Changes to a minibinder against Hfq

A phenylalanine on a strand of Hfq, the bacterial RNA-binding protein, lies near the N-terminal helix and marks the site for this 84-residue minibinder. All structures and binding effects here are computed, and only experiments could confirm them.

Target: MIANHNIQDQALENFKAEKTEITVFFLNGFQMKGVIEDFDKYVISLVSQGKHHLIYKHAISTFTVEDEATEAEATVASEE

Starting binder: GKYVYENLVFSWKGKKFFIFGDPEYYPSYYNGHRVRKRGNYYDIILYVEGRPFPFIIEAKSDEEAAKKAIEAVKKALDEYEAQQ

Backbone model:
Amino acid sequence: MIANHNIQDQALENFKAEKTEITVFFLNGFQMKGVIEDFDKYVISLVSQGKHHLIYKHAISTFTVEDEATEAEATVASEE
Amino acid sequence: GKYVYENLVFSWKGKKFFIFGDPEYYPSYYNGHRVRKRGNYYDIILYVEGRPFPFIIEAKSDEEAAKKAIEAVKKALDEYEAQQ
Repeated sequence: MIANHNIQDQALENFKAEKTEITVFFLNGFQMKGVIEDFDKYVISLVSQGKHHLIYKHAISTFTVEDEATEAEATVASEE
Repeated sequence: GKYVYENLVFSWKGKKFFIFGDPEYYPSYYNGHRVRKRGNYYDIILYVEGRPFPFIIEAKSDEEAAKKAIEAVKKALDEYEAQQ
């Protein structure tokens, strides 16, 4: 069973719902700017320049958003 | 388990970066990224905008390591930009 609850999935959901334009950076240095149409466990459908692109999640290194980023450190103040 | 927030997220110069990968599901070398604990040290390689940034971080927990990794990446990005 794969744990899908994480910040990445929440971010993808938000980008999809708000139609946020993101830049996707691939491991080979290629980049693509577009809006998420849909995604599942393995793939993301990105619309870029009116064309639909099916992108495998394992090919992605980062994605970025230009706007009003709230700095989110990779830490949660949980005291286990 | 304890999530160290394998999804490293940070802001730098007006952009919010999401380091994409799933160390728990895929070995940490999948997607290029590496997060490997060796006692009190973490061998970390993060690919940001397709470029690798390696670090060796001393940390007592995954949470501390993630915090330090974010700081290290921001510093590396500043240095990289200064060369451009």

Each variant is made from and compared with the parent, the best design so far. Changes are always in the binder.

Variant 1 changes Phe17 to Tyr, Gly21 to Asn and Tyr29 to Ala, and is predicted to improve binding. The starting binder cannot be placed reliably, but now Tyr17, on its second strand, rests against target Thr64, and loop residue Asn21 makes a backbone hydrogen bond to target Gln8. Ala29 has no lasting contact. No single change can be credited, and all three carry forward.

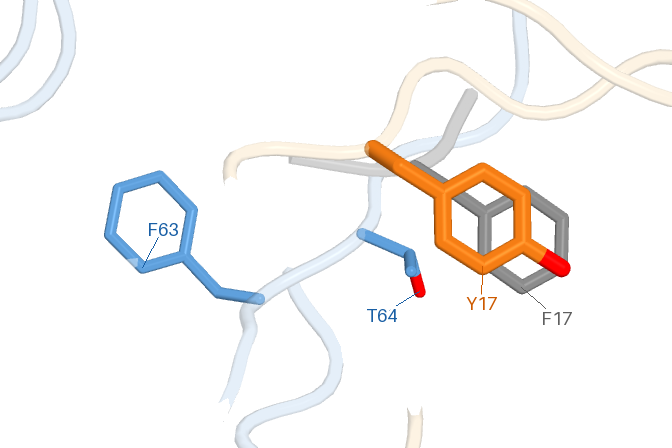
Phe17 to Tyr near target Phe63 and Thr64, with the old side chain gray, the new one orange and target residues blue. The close-ups each come from a single predicted structure, whose polar contacts are dashed; a bond that most other predictions lack is treated as absent in the text.

Variant 2 changes Glu6 to Leu, Asp22 to Asn, Ser28 to Gly and Val73 to Ile, and is far more likely to bind, by the model. Asp22 lies against target Lys57 and His58, whereas neutral Asn22 hydrogen bonds to target Gln8 in a shifted pose. Binder Tyr47 gains a backbone bond to target Thr62, while binder Phe20 leaves target Lys57, Ile60 and Ser61. Leu6 only grazes the target and the other two make no steady contact, so the benefit may come from the new seating. This becomes the parent.

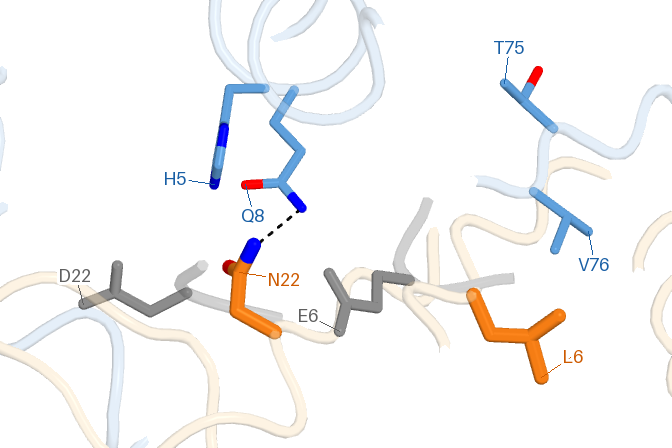
Asp22 to Asn and Glu6 to Leu near target His5, Gln8, Thr75 and Val76, with the old binder laid onto the new pose.

Variant 3, Phe20 to Val, is predicted to impair binding. The loop's aromatic ring covers target Gln8 and Phe63. Valine keeps Phe63, meets target Ile60 and forms a backbone bond with target Ser61, but binder Tyr47 loses its bond to Thr62. The larger ring probably fills the space between helix and strand better, and it stays.

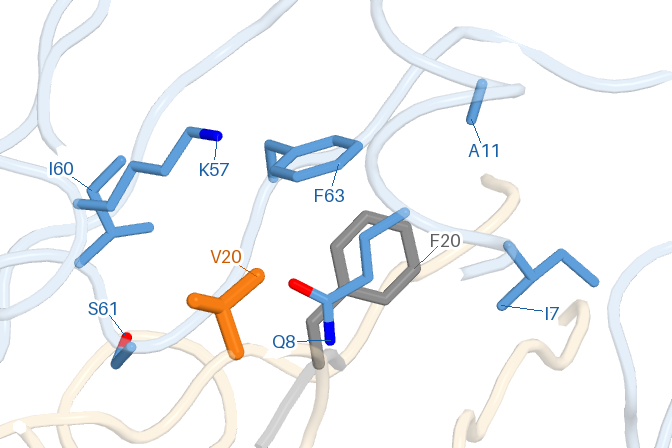
Phe20 to Val among target Gln8, Ile60, Ser61 and Phe63.

Variant 4 combines Gly28 to Ser, Ala29 to Tyr, Tyr30 to Phe and Glu49 to Pro. The model finds it less likely to bind. The first three gain packing, with Phe30 reaching target Leu12, Ile60 and Phe63. Pro49, however, loses glutamate's contact with target Phe25 and its backbone bond to target Thr62. Proline is rigid and lacks a backbone NH, which may outweigh the gains. The parent stands.

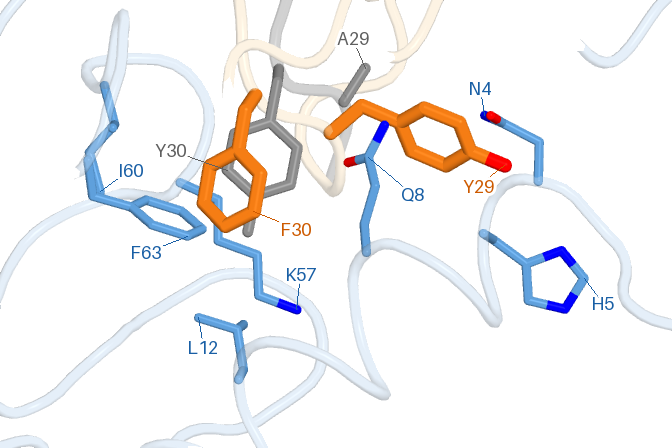
Tyr30 to Phe and Ala29 to Tyr near target His5, Leu12, Ile60 and Phe63.

Variant 5, His33 to Asn, is predicted to improve binding greatly. Both side chains hydrogen bond to the backbone of target Ser61, but asparagine does so without pressing against that residue. Binder Val9 and Ala29 gain contacts with target Ala74 and Lys57, respectively, and binder Asn21 bonds to target Gln8. The compact amide may let the surrounding loops settle. This is the new parent.

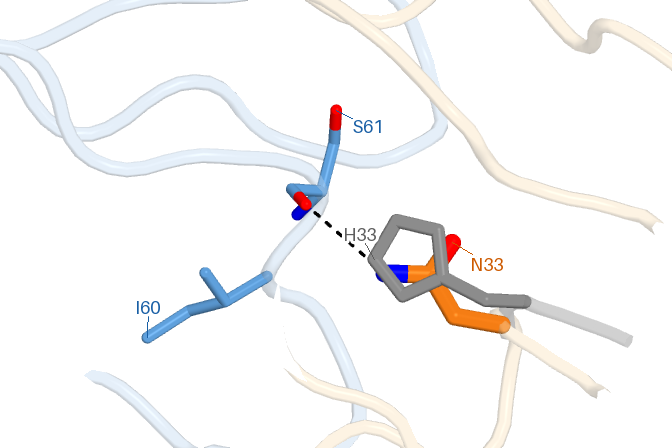
His33 to Asn beside target Ile60 and Ser61.

Variant 6 changes Leu6 to Val, Asn7 to Tyr, Glu49 to Ile and Asp62 to Val, and predicted binding is much impaired. Tyr7 lacks asparagine's hydrogen bonds to target Asn4 and Gln8, and Val62, on the binder's helix, loses aspartate's bond to target Ser78. The pose shifts, though Ile49 keeps glutamate's contacts. The lost polar bonds are plausible causes, and nothing is kept.

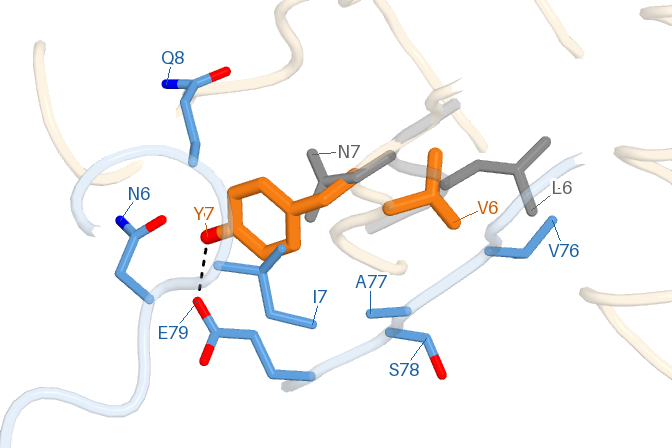
Asn7 to Tyr and Leu6 to Val near target Gln8, Val76, Ala77 and Ser78.

Variant 7 carries Phe18 to Glu, Phe20 to Ile, Pro23 to Arg and Asn33 to Gly. By the model it is far less likely to bind, and no reliable complex emerges. In the parent, Phe18 sits against target Ala11, Phe15 and Phe63. A carboxylate should suit this hydrophobic patch poorly, although the other changes may share the blame.

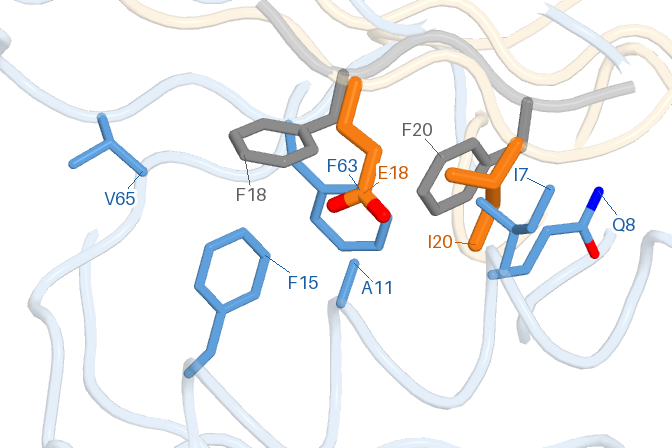
Phe18 to Glu and Phe20 to Ile, laid onto the parent's pose near target Gln8, Ala11, Phe15 and Phe63.

Variant 8, Gly50 to Lys, is predicted to impair binding. Glycine's backbone bond to target Ser61 gives way to contact with target Phe25 and a hydrogen bond to the backbone of target Gly29. The Ser61 bond, or glycine's freedom to turn, seems worth more than the added contacts.

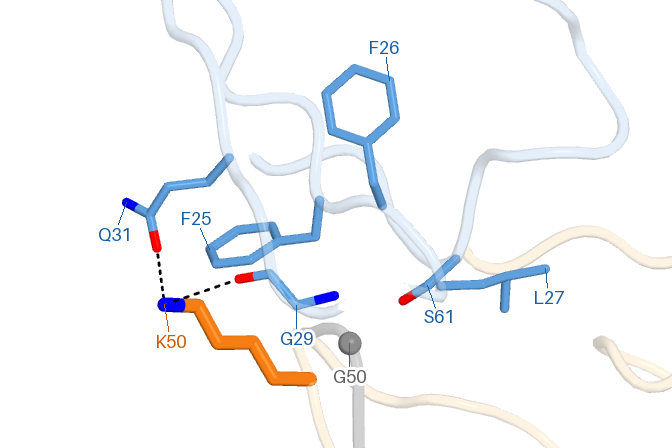
Gly50 to Lys near target Phe25, Gly29 and Ser61.

With Leu6 to Tyr, Asn22 to Glu, Asn33 to Tyr and Arg36 to Leu, variant 9 is much less likely to bind, by the model. Tyr6 leans more fully on target Val76, but Tyr33 loses the bond to target Ser61, perhaps through its bulk. Positions 22 and 36 have no steady contact before or after. The binder shifts, and its Asn7 no longer bonds to target Asn4.

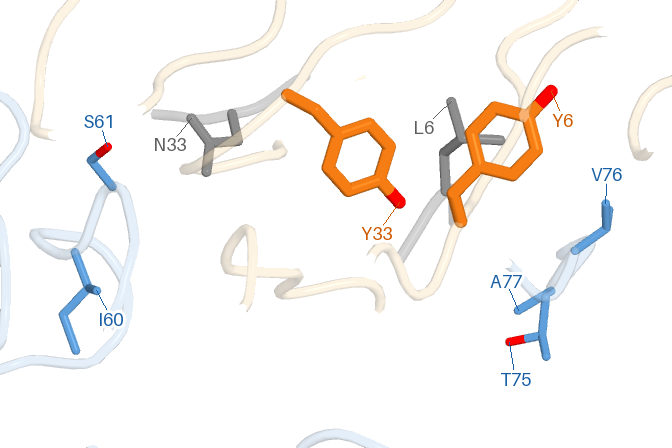
Leu6 to Tyr and Asn33 to Tyr near target Ser61 and Val76.

Variant 10 changes Asn7 to His, Phe10 to Tyr and Phe20 to Thr, which is predicted to impair binding severely. The binder can no longer be placed with confidence. In the parent, Asn7 and Phe20 both hold target Gln8, while Phe10 only brushes target Ala72, so disturbing two partners of Gln8 is a likely explanation.

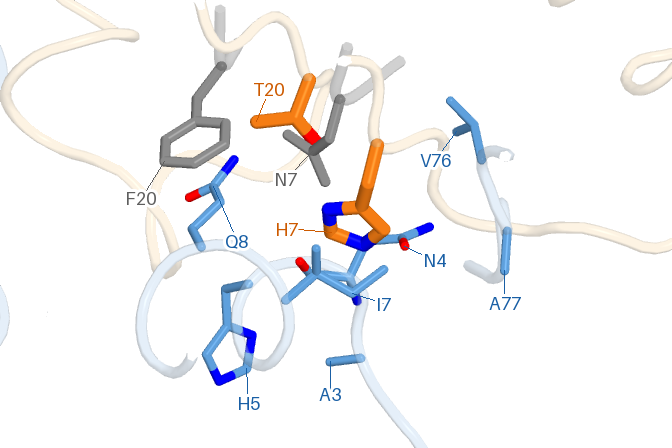
Asn7 to His and Phe20 to Thr, laid onto the parent's pose near target Asn4, Ile7 and Gln8.

Variant 11, Leu6 to Phe, is far less likely to bind, by the model. Either side chain merely skims target Val76, so the direct contacts do not explain the result. Binder Asn7 loses its bond to target Asn4 and binder Val9 leaves target Ala74, suggesting that the ring unsettles its neighbors.

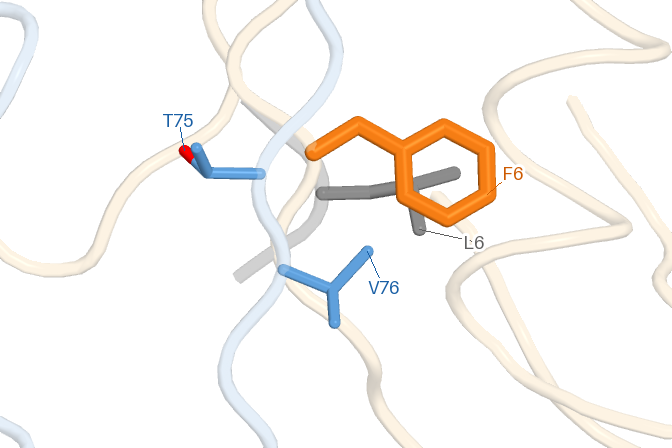
Leu6 to Phe beside target Thr75 and Val76.

Variant 12 brings together Tyr5 to Ser, Leu6 to Met, Asn7 to Gln and Asn31 to His, and is predicted to impair binding. Tyr5's packing against target Asn4 and His5 disappears as the pose moves. Ser5 and Gln7 form backbone bonds with target Ala77 and Thr75, Met6 rests on target Val76, and His31 has no steady contact. Gains on the target's tail apparently do not repay losses at its helix.

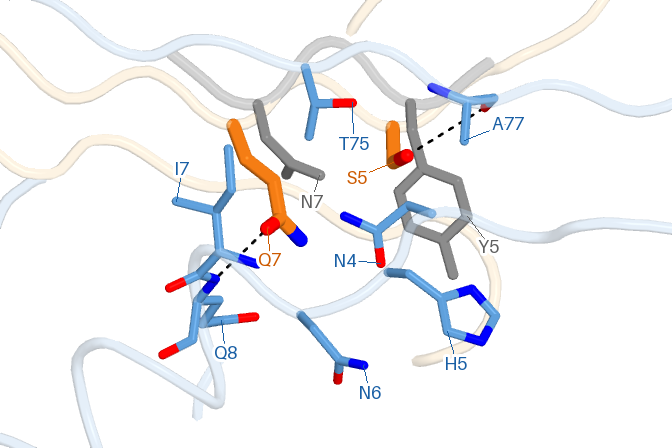
Asn7 to Gln and Tyr5 to Ser near target Asn4, His5, Gln8, Thr75 and Ala77.

In variant 13, Tyr5 to Leu, Gly14 to Asn, Gly50 to His and Lys67 to Val sharply impair predicted binding. His50, like lysine, trades target Ser61 for Phe25 and Gly29. Leu5 keeps target His5 but loses Asn4, and binder Asn7 loses its hydrogen bonds in the shifted pose. Asn14 preserves the backbone bond to target Asp67 and Val67 loses only a faint contact, so positions 5 and 50 are likelier causes.

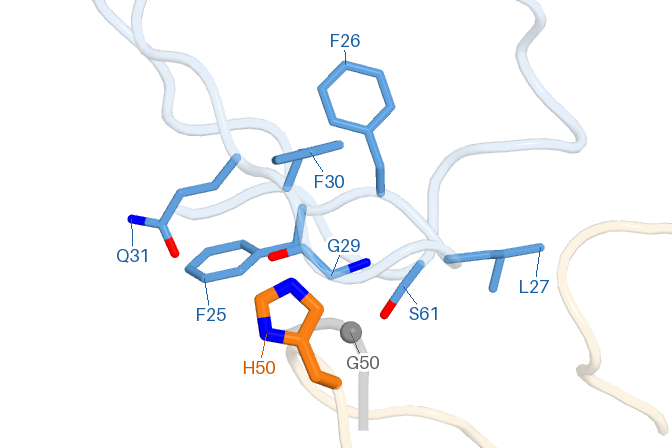
Gly50 to His near target Phe25, Gly29 and Ser61.

Variant 14, Asn33 to Leu, is less likely to bind, by the model. Leucine is similar in size but its side chain cannot hydrogen bond, and it leaves target Ser61. Binder Ala29 and Tyr30 also lose interactions with target Lys57. This supports a role for asparagine's polarity as well as its compactness.

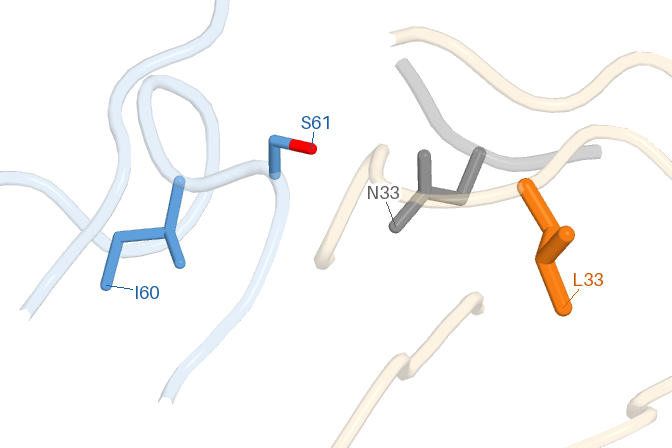
Asn33 to Leu beside target Ile60 and Ser61.

Variant 15 changes Gly28 to Glu, Tyr30 to Glu and Glu49 to Tyr, and is predicted to impair binding greatly. The parent's Tyr30 nestles among target Gln8, Lys57, Ile60 and Phe63, while neither new glutamate holds a contact, despite the nearby lysine. Tyr49 keeps target Phe25 but loses the backbone bonds to target Ser61 and Thr62. The missing ring and missing bonds may both contribute.

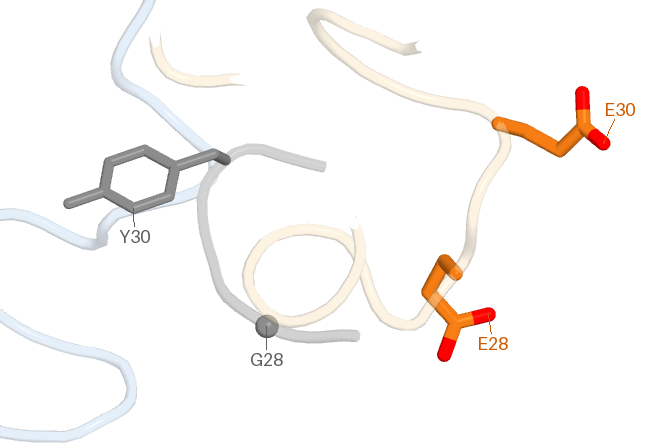
Tyr30 to Glu and Gly28 to Glu, with the old binder laid onto the new pose and no target residue close enough to draw.

Variant 16 changes Asn21 to His, Tyr47 to Ile and Glu49 to Val. The model makes it far less likely to bind. Ile47 retains tyrosine's contacts, but His21 loses the backbone bond to target Gln8, and Val49 withdraws from target Phe25, Ser61 and Thr62. Binder Asn7 also loses its hydrogen bonds, so the hold on both helix and strand probably suffers.

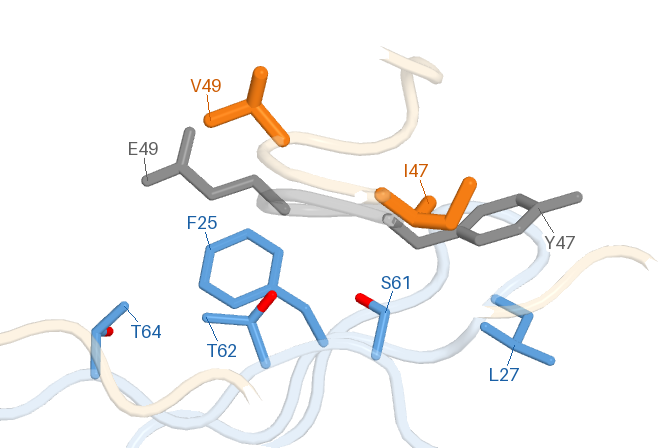
Tyr47 to Ile and Glu49 to Val near target Phe25, Leu27, Ser61 and Thr62.

The best design is variant 5, which also carries the changes of variants 1 and 2 and is predicted to bind far better than the start.

Final binder: GKYVYLNLVFSWKGKKYFIFNNPEYYPGAYNGNRVRKRGNYYDIILYVEGRPFPFIIEAKSDEEAAKKAIEAIKKALDEYEAQQ

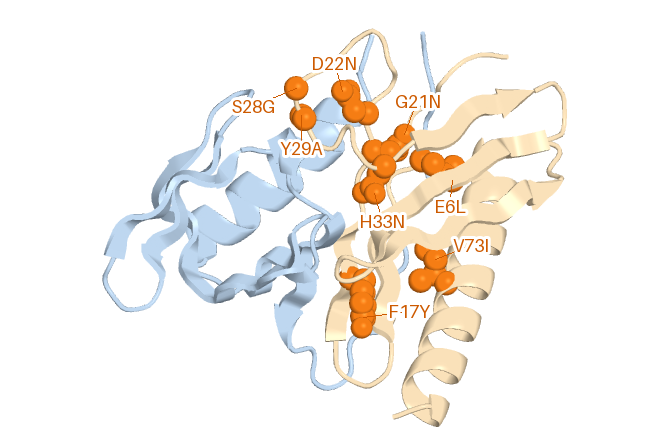
The final complex, with the target pale blue, the binder pale orange and side chains that differ from the start as orange spheres.

The predictions favor aromatic rings at binder positions 18, 20 and 30 around target Phe63, though only Phe20 is tested alone. Along the target strand at Ser61 and Thr62, they favor a compact polar Asn33, glycine at 50, and intact backbone bonds from positions 47 and 49. At the target helix, they favor binder Tyr5 for packing and Asn7 and Asn21 for hydrogen bonds to Gln8. They disfavor glutamate in place of the rings at 18 and 30, bulky or nonpolar side chains at 33, large ones at 50, a ring at 6, and new peripheral contacts gained at the expense of these hydrogen bonds.